# Mutating a nanobody against a bacterial ArsR-type protein

The starting design is a 119-residue nanobody that lies across a bacterial HTH arsR-type domain-containing protein, touching it mainly through CDR2 and CDR3.

Target sequence: MEDLDDVAAAIADPVRREILEVLRDRPLAARRIAERFPISRPAVSRHLRVLRECGLVHDTLTGRERLYRLDRAPFGELRAWLDRFAEPEPARQAETDDWGRRFDALETEVHRTRRDRHRGGTVPHRQEDTA

Starting nanobody: QVQLQESGGGLVQSGGSLRLSCAASRNISSLNSIGWYRQAPGNQRELVASILILGLAAYVDSVKGRFTISRDIAENTVYLQMNSLNPEDTAVYYCKGDTYGKYSDYDYWGKGTQVTVSS

This is the structural model for those sequences.
Amino acid sequence: MEDLDDVAAAIADPVRREILEVLRDRPLAARRIAERFPISRPAVSRHLRVLRECGLVHDTLTGRERLYRLDRAPFGELRAWLDRFAEPEPARQAETDDWGRRFDALETEVHRTRRDRHRGGTVPHRQEDTA
Amino acid sequence: QVQLQESGGGLVQSGGSLRLSCAASRNISSLNSIGWYRQAPGNQRELVASILILGLAAYVDSVKGRFTISRDIAENTVYLQMNSLNPEDTAVYYCKGDTYGKYSDYDYWGKGTQVTVSS
Repeated sequence: MEDLDDVAAAIADPVRREILEVLRDRPLAARRIAERFPISRPAVSRHLRVLRECGLVHDTLTGRERLYRLDRAPFGELRAWLDRFAEPEPARQAETDDWGRRFDALETEVHRTRRDRHRGGTVPHRQEDTA
Repeated sequence: QVQLQESGGGLVQSGGSLRLSCAASRNISSLNSIGWYRQAPGNQRELVASILILGLAAYVDSVKGRFTISRDIAENTVYLQMNSLNPEDTAVYYCKGDTYGKYSDYDYWGKGTQVTVSS
């Protein structure tokens, strides 16, 4: 419950949601994150601290710079809670797990349970891109 | 490659308004951000306003309340409505888009459009 409250509070802020989007594909140093926002460097650091305190972001020293990385694990309780309100899916039953898998982490998903395979389609998907 | 083309610059009296447009050659919703920078003579290029990937608009303090950035995804166009202009807003305005990849970032710049605000 604390994790759910902390995560919900952290993502209620629009700037913090954008920071999470910036970190989706790879870790970045704080200055690279701050280049995207017309706010002060201390304000970016404050946002990163909030994200770190709820576990959504971790920082590690890699070489000579400190990099911030997204950790999706704290979303677990929120995701589970949201799933209690999901609409039943009457028609297209055979949603395949493979597309929702987001093979980004396959090499060492030492954590994740592959069992969480269904609605991973949170990605603002494909539709608008017409790709 | 994303090509960006600005339009809408010109000469305007102090207190006036201009609307800049930036037409993109590709779907702008696939950019991590798209926005406007400006460069006055003798100065470095500075951020003015941008729209981030989730649609949050961000502004430098000196233009808040006077400038509004917006986008039209169907037309692949970003706009900068500039109100209450003053001579300090005189600059070349550039549209910039960027993407983040797993291995590298890419920046795309327009050629710029001149805005001149006279007293």

Residues are numbered sequentially along each chain, not by an antibody scheme. The structures and binding effects described here may be plausible, but all are computed predictions, not measurements.

In CDR2, Leu52, Ile53, Leu54 and Leu56 surround the target's Glu18, the last three hydrogen-bonding to it through their backbone. Binder Leu47 and Ala58 rest against target Pro38. In CDR3, Tyr100 meets target Val22 and Arg36, while Asp105 forms salt bridges with target Arg26, Arg32 and Arg36.

Each variant is compared with the parent sequence, meaning the best design so far.

## Variant 1: L52Y, Y59F, Y100R, S104D

This combination ranks worse than the parent sequence. No reliable pose emerges, so the new contacts are unknown. Y100R replaces a ring that hydrogen-bonded to target Arg36 with a positive charge, which could repel that arginine, though the other mutations may also contribute.

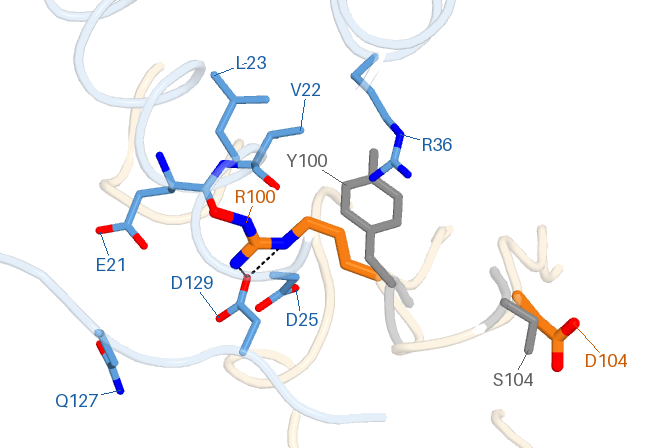
Y100R and S104D with target Val22, Asp25 and Arg36, showing old side chains in gray, new ones in orange and target residues in blue. Here and below, any dashes link polar atoms that lie close in one sampled model; the text follows the consensus of the predictions, so the two can differ.

## Variant 2: G55R, L56Y, Y59W

The calculation strongly disfavors these mutations and cannot place the binder with confidence. Binder Leu56 had fitted against target Pro14, Val15 and Glu18, with Gly55 just grazing Glu18. Larger side chains may crowd this stretch of CDR2, and losing glycine could restrict its backbone.

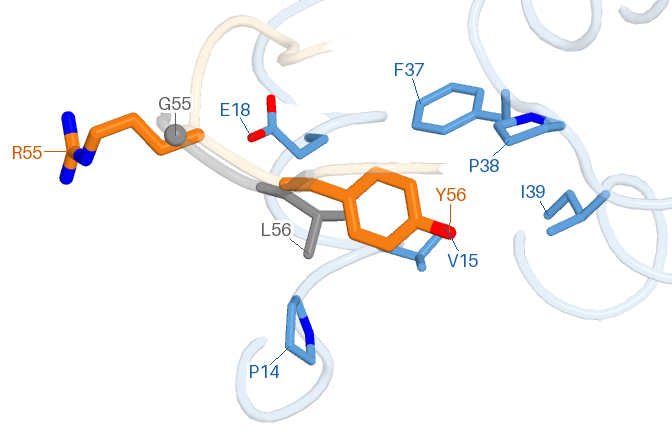
L56Y and G55R, laid onto the parent's pose, with target Pro14, Val15 and Glu18.

## Variant 3: I53S, K102R

This pair ranks better and becomes the parent sequence, in a different pose. Binder Ser53 gives up isoleucine's contact with target Glu21, keeps the backbone hydrogen bond to Glu18 and adds a side-chain bond to it. A small hydroxyl is a natural partner for a carboxylate. Binder Arg102, like the lysine, only brushes target Asp25 and Arg26, so serine is the likelier contributor, although it is not tested alone.

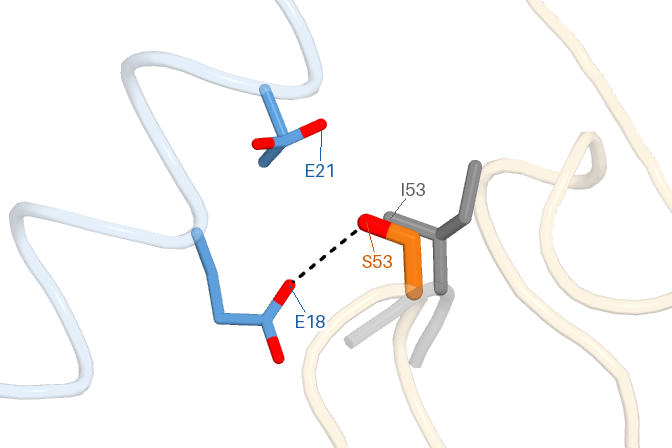
I53S with target Glu18 and Glu21.

## Variant 4: R26H, L52I, L54Y, A58F

These changes are expected to hurt badly, and the pose becomes uncertain. The binder's own Arg26 had no steady contact, but the other positions did: Leu52 with target Glu18, Arg36 and Phe37, Leu54 with Arg17, Glu18 and Glu21, and Ala58 with Pro38. Reshaping them all at once may spoil the fit of CDR2.

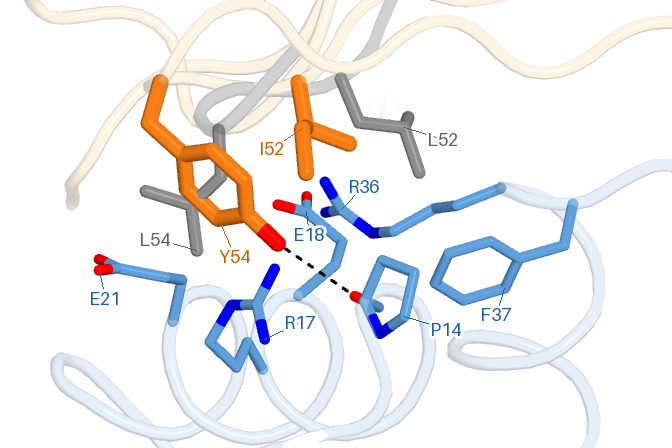
L54Y and L52I with target Arg17, Glu18, Glu21, Arg36 and Phe37.

## Variant 5: N32F, D105E

The calculation disfavors this pair. In CDR1, Phe32 settles against target Val22, which asparagine hardly reached. Binder Glu105 keeps the salt bridge to target Arg32 but loses the one to Arg26. As the pose shifts, binder Tyr100 gains contact with target Arg26 but loses its hydrogen bond to the Arg32 backbone, and binder Asp98 leaves target Arg36. The CDR3 losses may outweigh the gains in this setting.

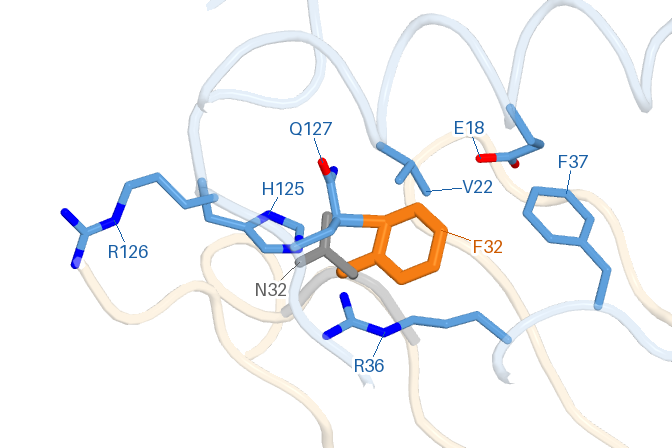
N32F, with the old binder laid onto the new pose, near target Glu18, Val22 and Arg36.

## Variant 6: L52F, Y100V, S104G, D105E

This set is favored, and all of it carries forward. Binder Phe52 keeps leucine's contacts with target Glu18, Arg36 and Phe37 and extends to Pro38. Val100 sheds tyrosine's hydrogen bonds and sits against target Arg26 and Leu28, while Gly104 stays marginal. Binder Glu105 now touches target Leu28 and pairs with Arg32 and Arg36.

The shifted pose also ends a like-charge approach between binder Lys96 and target Arg36. Since D105E was part of a losing pair in variant 5, its value may depend on neighbors such as the smaller Val100.

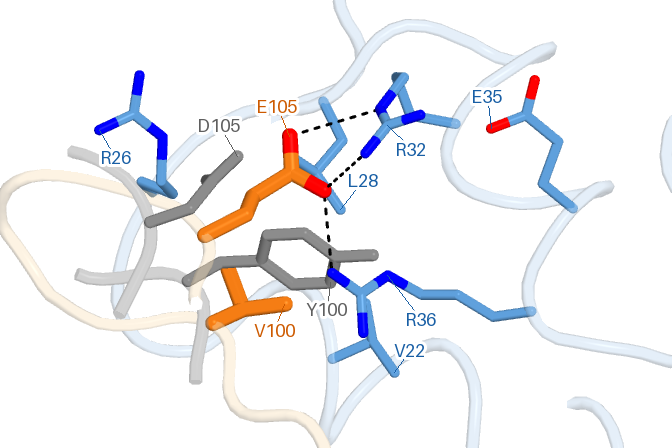
Y100V and D105E with target Arg26, Leu28, Arg32 and Arg36.

## Variant 7: S29K, F52Q, S53Y, E105Q

The result ranks far worse. Binder Gln105, lacking a charge, loses the salt bridges to target Arg32 and Arg36. Gln52 hydrogen-bonds to the target's Arg36 backbone but covers less surface than the ring did. Tyr53 trades serine's side-chain bond to target Glu18 for contact with Glu21, and Lys29 makes no steady contact. Lost charge pairing and reduced packing are both plausible causes.

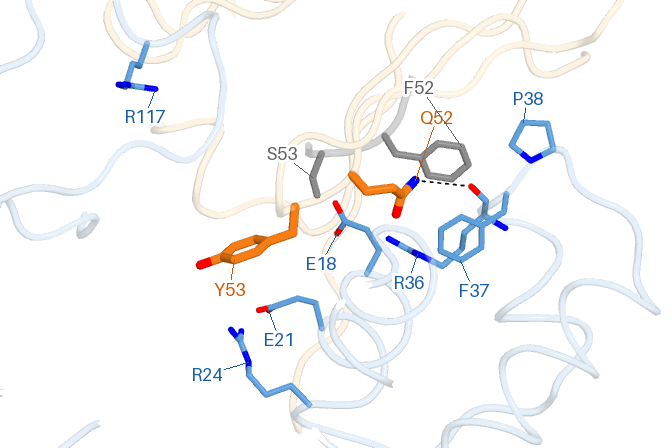
F52Q and S53Y with target Glu18, Glu21, Arg36 and Phe37.

## Variant 8: F52H

On its own, this mutation is strongly disfavored, leaving no dependable pose. Binder Phe52 had lain against target Glu18, Arg36, Phe37 and Pro38. Histidine is also a flat ring, but smaller and more polar, which suggests that this spot needs hydrophobic surface and that aromaticity alone is not enough.

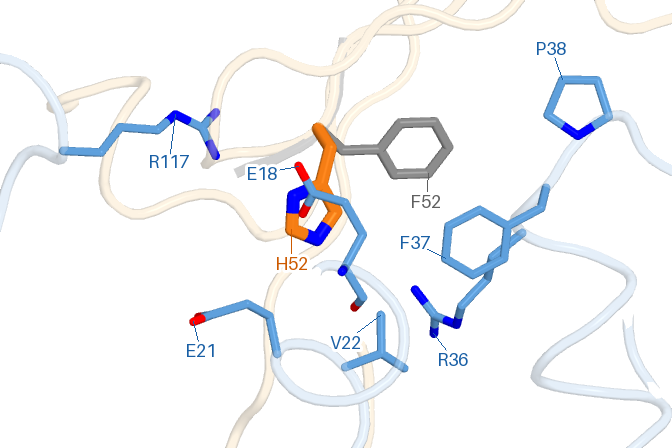
F52H, laid onto the parent's pose, with target Glu18, Arg36, Phe37 and Pro38.

## Variant 9: N32F, T99L, G101T

These mutations are expected to help and join the parent sequence. Binder Phe32 exchanges a hydrogen bond to the target's Glu21 backbone for broad contact with Glu18, Glu21, Val22 and Arg36. Those long charged side chains have nonpolar stems that a ring can lean on. Binder Leu99 and Thr101 hardly engage the target.

With the shift in pose, binder Val100 moves from target Leu28 to Val22, and Gly55 loses a backbone bond to target Glu18. Phe32 reaches much more than in variant 5, perhaps because Tyr100 no longer occupies that area.

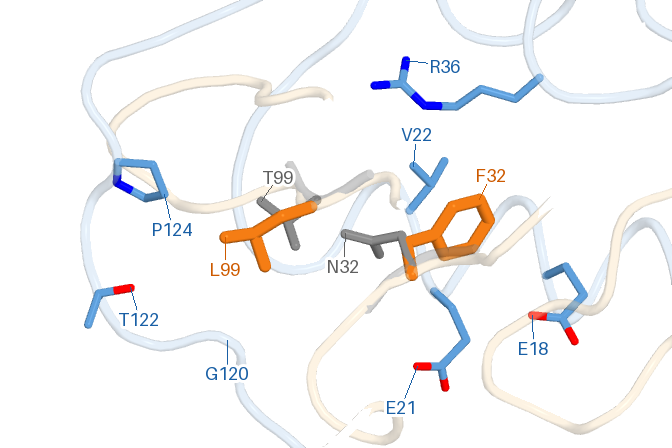
N32F and T99L, with the old binder laid onto the new pose, near target Glu18, Glu21, Val22 and Arg36.

## Variant 10: S30V, S53D, K96T

This variant ranks far below its parent and yields no trustworthy pose. Binder Ser30 and Lys96 had no steady contacts, so suspicion falls on S53D. It would replace a hydrogen-bond donor with a negative charge right beside target Glu18.

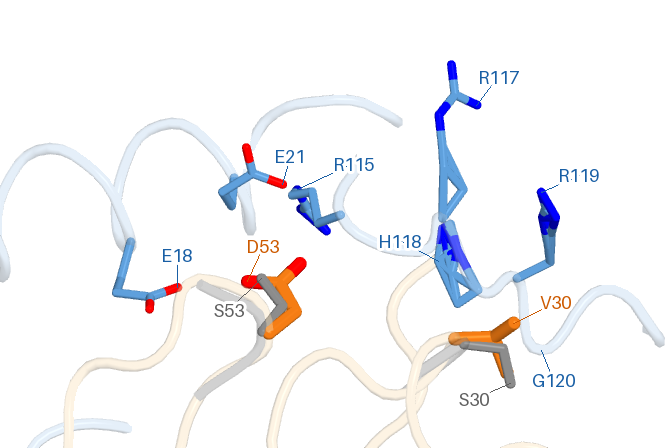
S53D and S30V, laid onto the parent's pose, with target Glu18 and Glu21.

## Variant 11: F52I, S53L, K96R

A large penalty is predicted here, and the binder's placement is unresolved. Isoleucine at binder position 52 is hydrophobic but cannot offer target Phe37 a flat face, and Leu53 has no hydroxyl for target Glu18. Either could matter, while position 96 had no steady contact to lose.

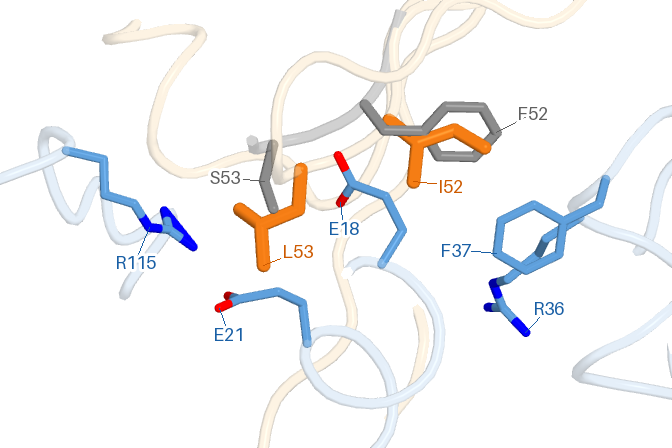
F52I and S53L, laid onto the parent's pose, with target Glu18, Arg36 and Phe37.

## Variant 12: D98E, Y108G

The calculation ranks this pair much worse. Binder Glu98 keeps aspartate's salt bridge to target Arg36, and position 108 has no steady contact before or after. The pose shifts and binder Phe32 loses target Glu18, but that hardly explains so large a drop. Removing Tyr108 might loosen CDR3 from within.

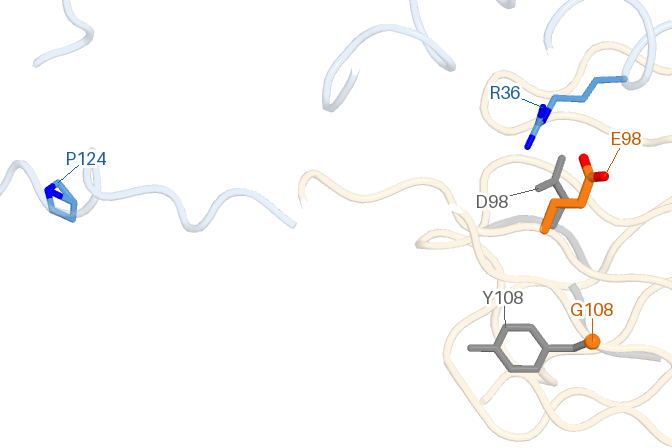
D98E and Y108G with target Arg36 and Pro124.

## Variant 13: A58M

This single mutation is favored and is kept. Binder Ala58 reached only target Pro38, whereas Met58, in a shifted pose, also reaches Val15. A long, flexible, nonpolar side chain seems well suited to spanning these hydrophobic residues.

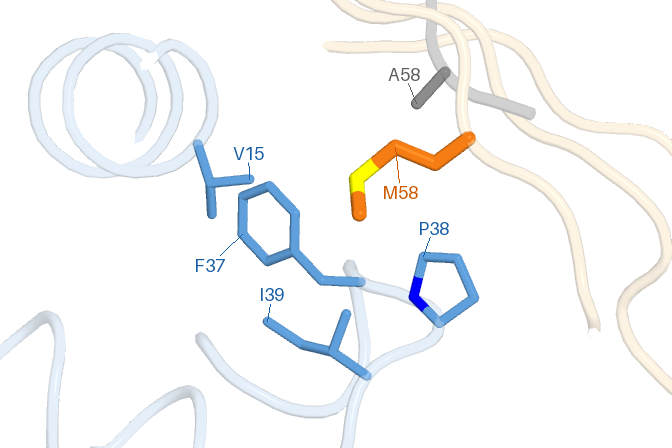
A58M with target Val15, Phe37, Pro38 and Ile39.

## Variant 14: F52Y, L54Y, Y103F, Y108N

Together these are strongly disfavored. Binder Tyr52 retains the ring contacts and adds a hydrogen bond to the target's Arg36 backbone. Tyr54 gains a bond to target Glu21 but loses leucine's packing against Arg17 and Glu18. Phe103 meets target Arg36, and Asn108 makes no steady contact. The new bonds evidently do not compensate, and the cost may lie in the lost Leu54 packing or in removing Tyr108 again.

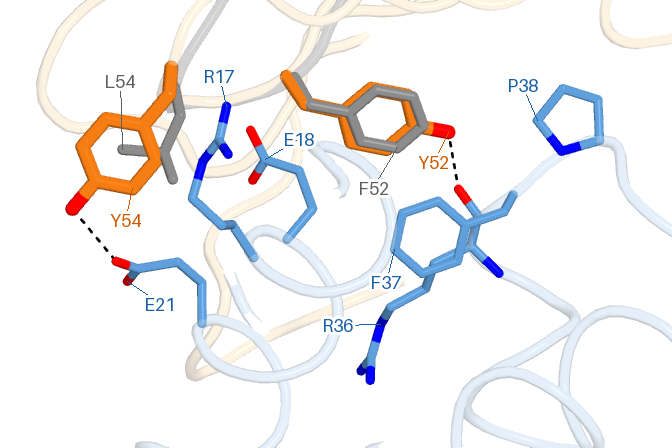
F52Y and L54Y with target Arg17, Glu18, Glu21, Arg36 and Phe37.

## Variant 15: F52V, L54R, V100L, D107S

This set is expected to hurt severely, and no convincing pose is found. Binder Val52 is probably too short to replace the ring against target Phe37. Arg54 might pair with target Glu18 or Glu21, but would also sit near Arg17. The effects of enlarging binder Val100, or of changing the non-contacting Asp107, cannot be separated out.

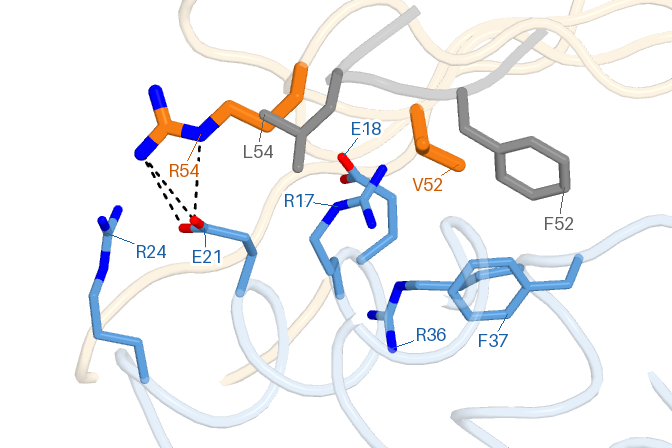
L54R and F52V with target Arg17, Glu18, Glu21 and Phe37.

## Variant 16: F32Y, Y103F, E105D

The variant ranks worse. Binder Tyr32 gains a hydrogen bond to target Asp25 but loses contact with Glu18 and Arg36. Asp105 preserves glutamate's contacts, and Phe103 remains peripheral. The shifted pose adds hydrogen bonds from binder Ser50, Gly55 and Leu56, yet these do not rescue it, so the reduced packing at position 32 is a reasonable suspect.

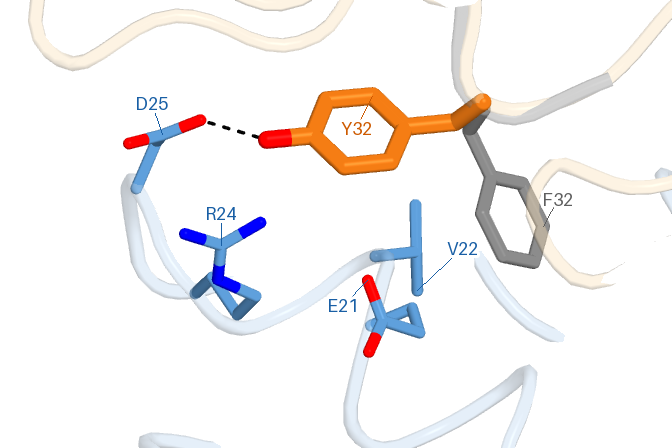
F32Y, with the old binder laid onto the new pose, near target Glu21, Val22 and Asp25.

## Variant 17: Y103D

This mutation ranks about level with the parent sequence, which stays unchanged. The pose shifts, but binder Asp103, like the tyrosine, only skims target Arg26. Despite the opposite charges, no salt bridge forms.

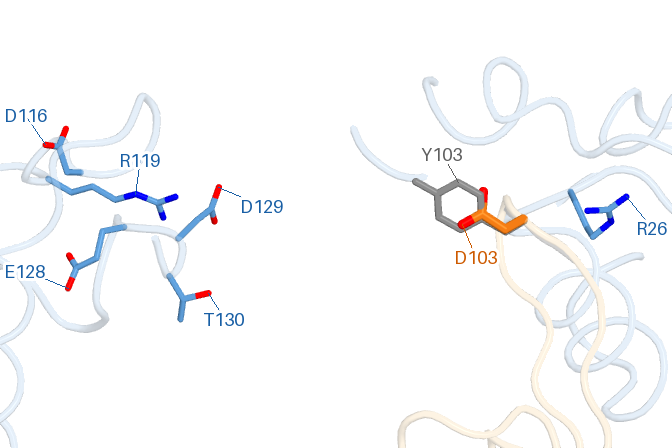
Y103D with target Arg26.

## Variant 18: F32Y, Y103D

This pair is disfavored by the calculation. Binder Tyr32 again bonds to target Asp25 and keeps Val22, but loses Glu18, Glu21 and Arg36. New backbone bonds, from binder Asp103 to target Arg26 and from binder Leu56 to target Glu18, do not make up for it. Since Y103D alone is neutral, F32Y is the likely cause, its hydroxyl apparently drawing the ring out of its seat.

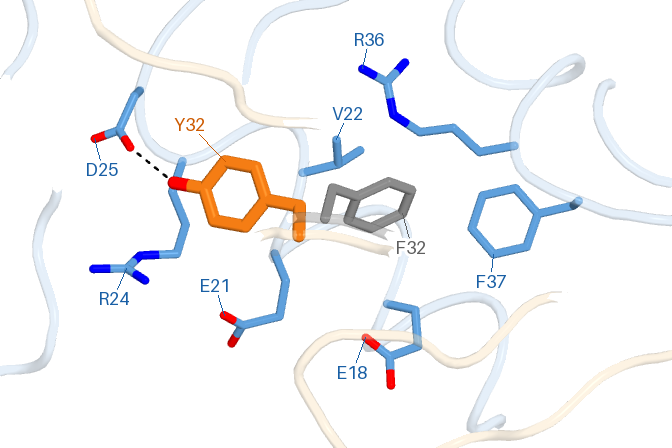
F32Y with target Glu18, Glu21, Val22, Asp25 and Arg36.

## The final design and what the predictions favor

The best design is variant 13, which ranks far better than the start and has a confidently predicted interface. It carries N32F, L52F, I53S, A58M, T99L, Y100V, G101T, K102R, S104G and D105E.

Final sequence: QVQLQESGGGLVQSGGSLRLSCAASRNISSLFSIGWYRQAPGNQRELVASIFSLGLAMYVDSVKGRFTISRDIAENTVYLQMNSLNPEDTAVYYCKGDLVTRYGEYDYWGKGTQVTVSS

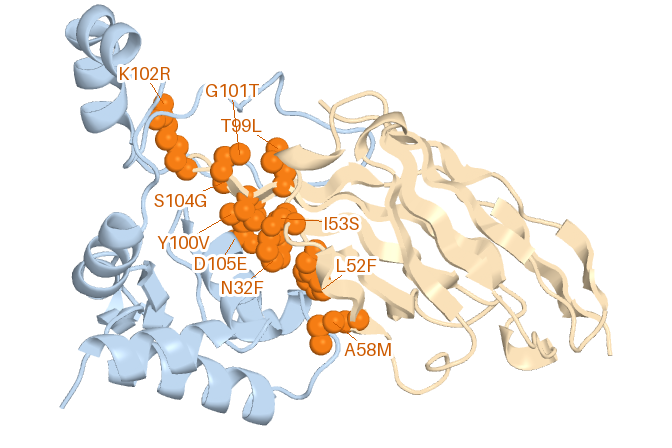
The final complex, with the target in pale blue, the binder in pale orange and side chains that differ from the start as orange spheres.

The predictions favor nonpolar cover over the target's Glu18, Val22, Arg36 and Phe37, supplied by phenylalanines at binder positions 32 and 52. Binder Leu54 and Leu56 line the target helix from Pro14 to Glu21, Met58 spans Val15 and Pro38, and Leu47 also meets Pro38. A compact Val100 lies against target Val22 and Arg26, and may leave room for Phe32.

The favored polar contacts are CDR2 backbone hydrogen bonds to target Glu18, with a small serine at binder position 53, and acidic side chains at binder positions 98 and 105 for target Arg36 and Arg32. Binder position 103 appears tolerant.

The clearest things to avoid are histidine at binder position 52 and tyrosine at 32. Variants that put other residues in place of Phe52, Ser53, Leu54 or Tyr108, or neutralize position 105, also rank poorly, though always with other mutations present. On this surface, the calculation generally disfavors giving up nonpolar packing for an extra hydrogen bond.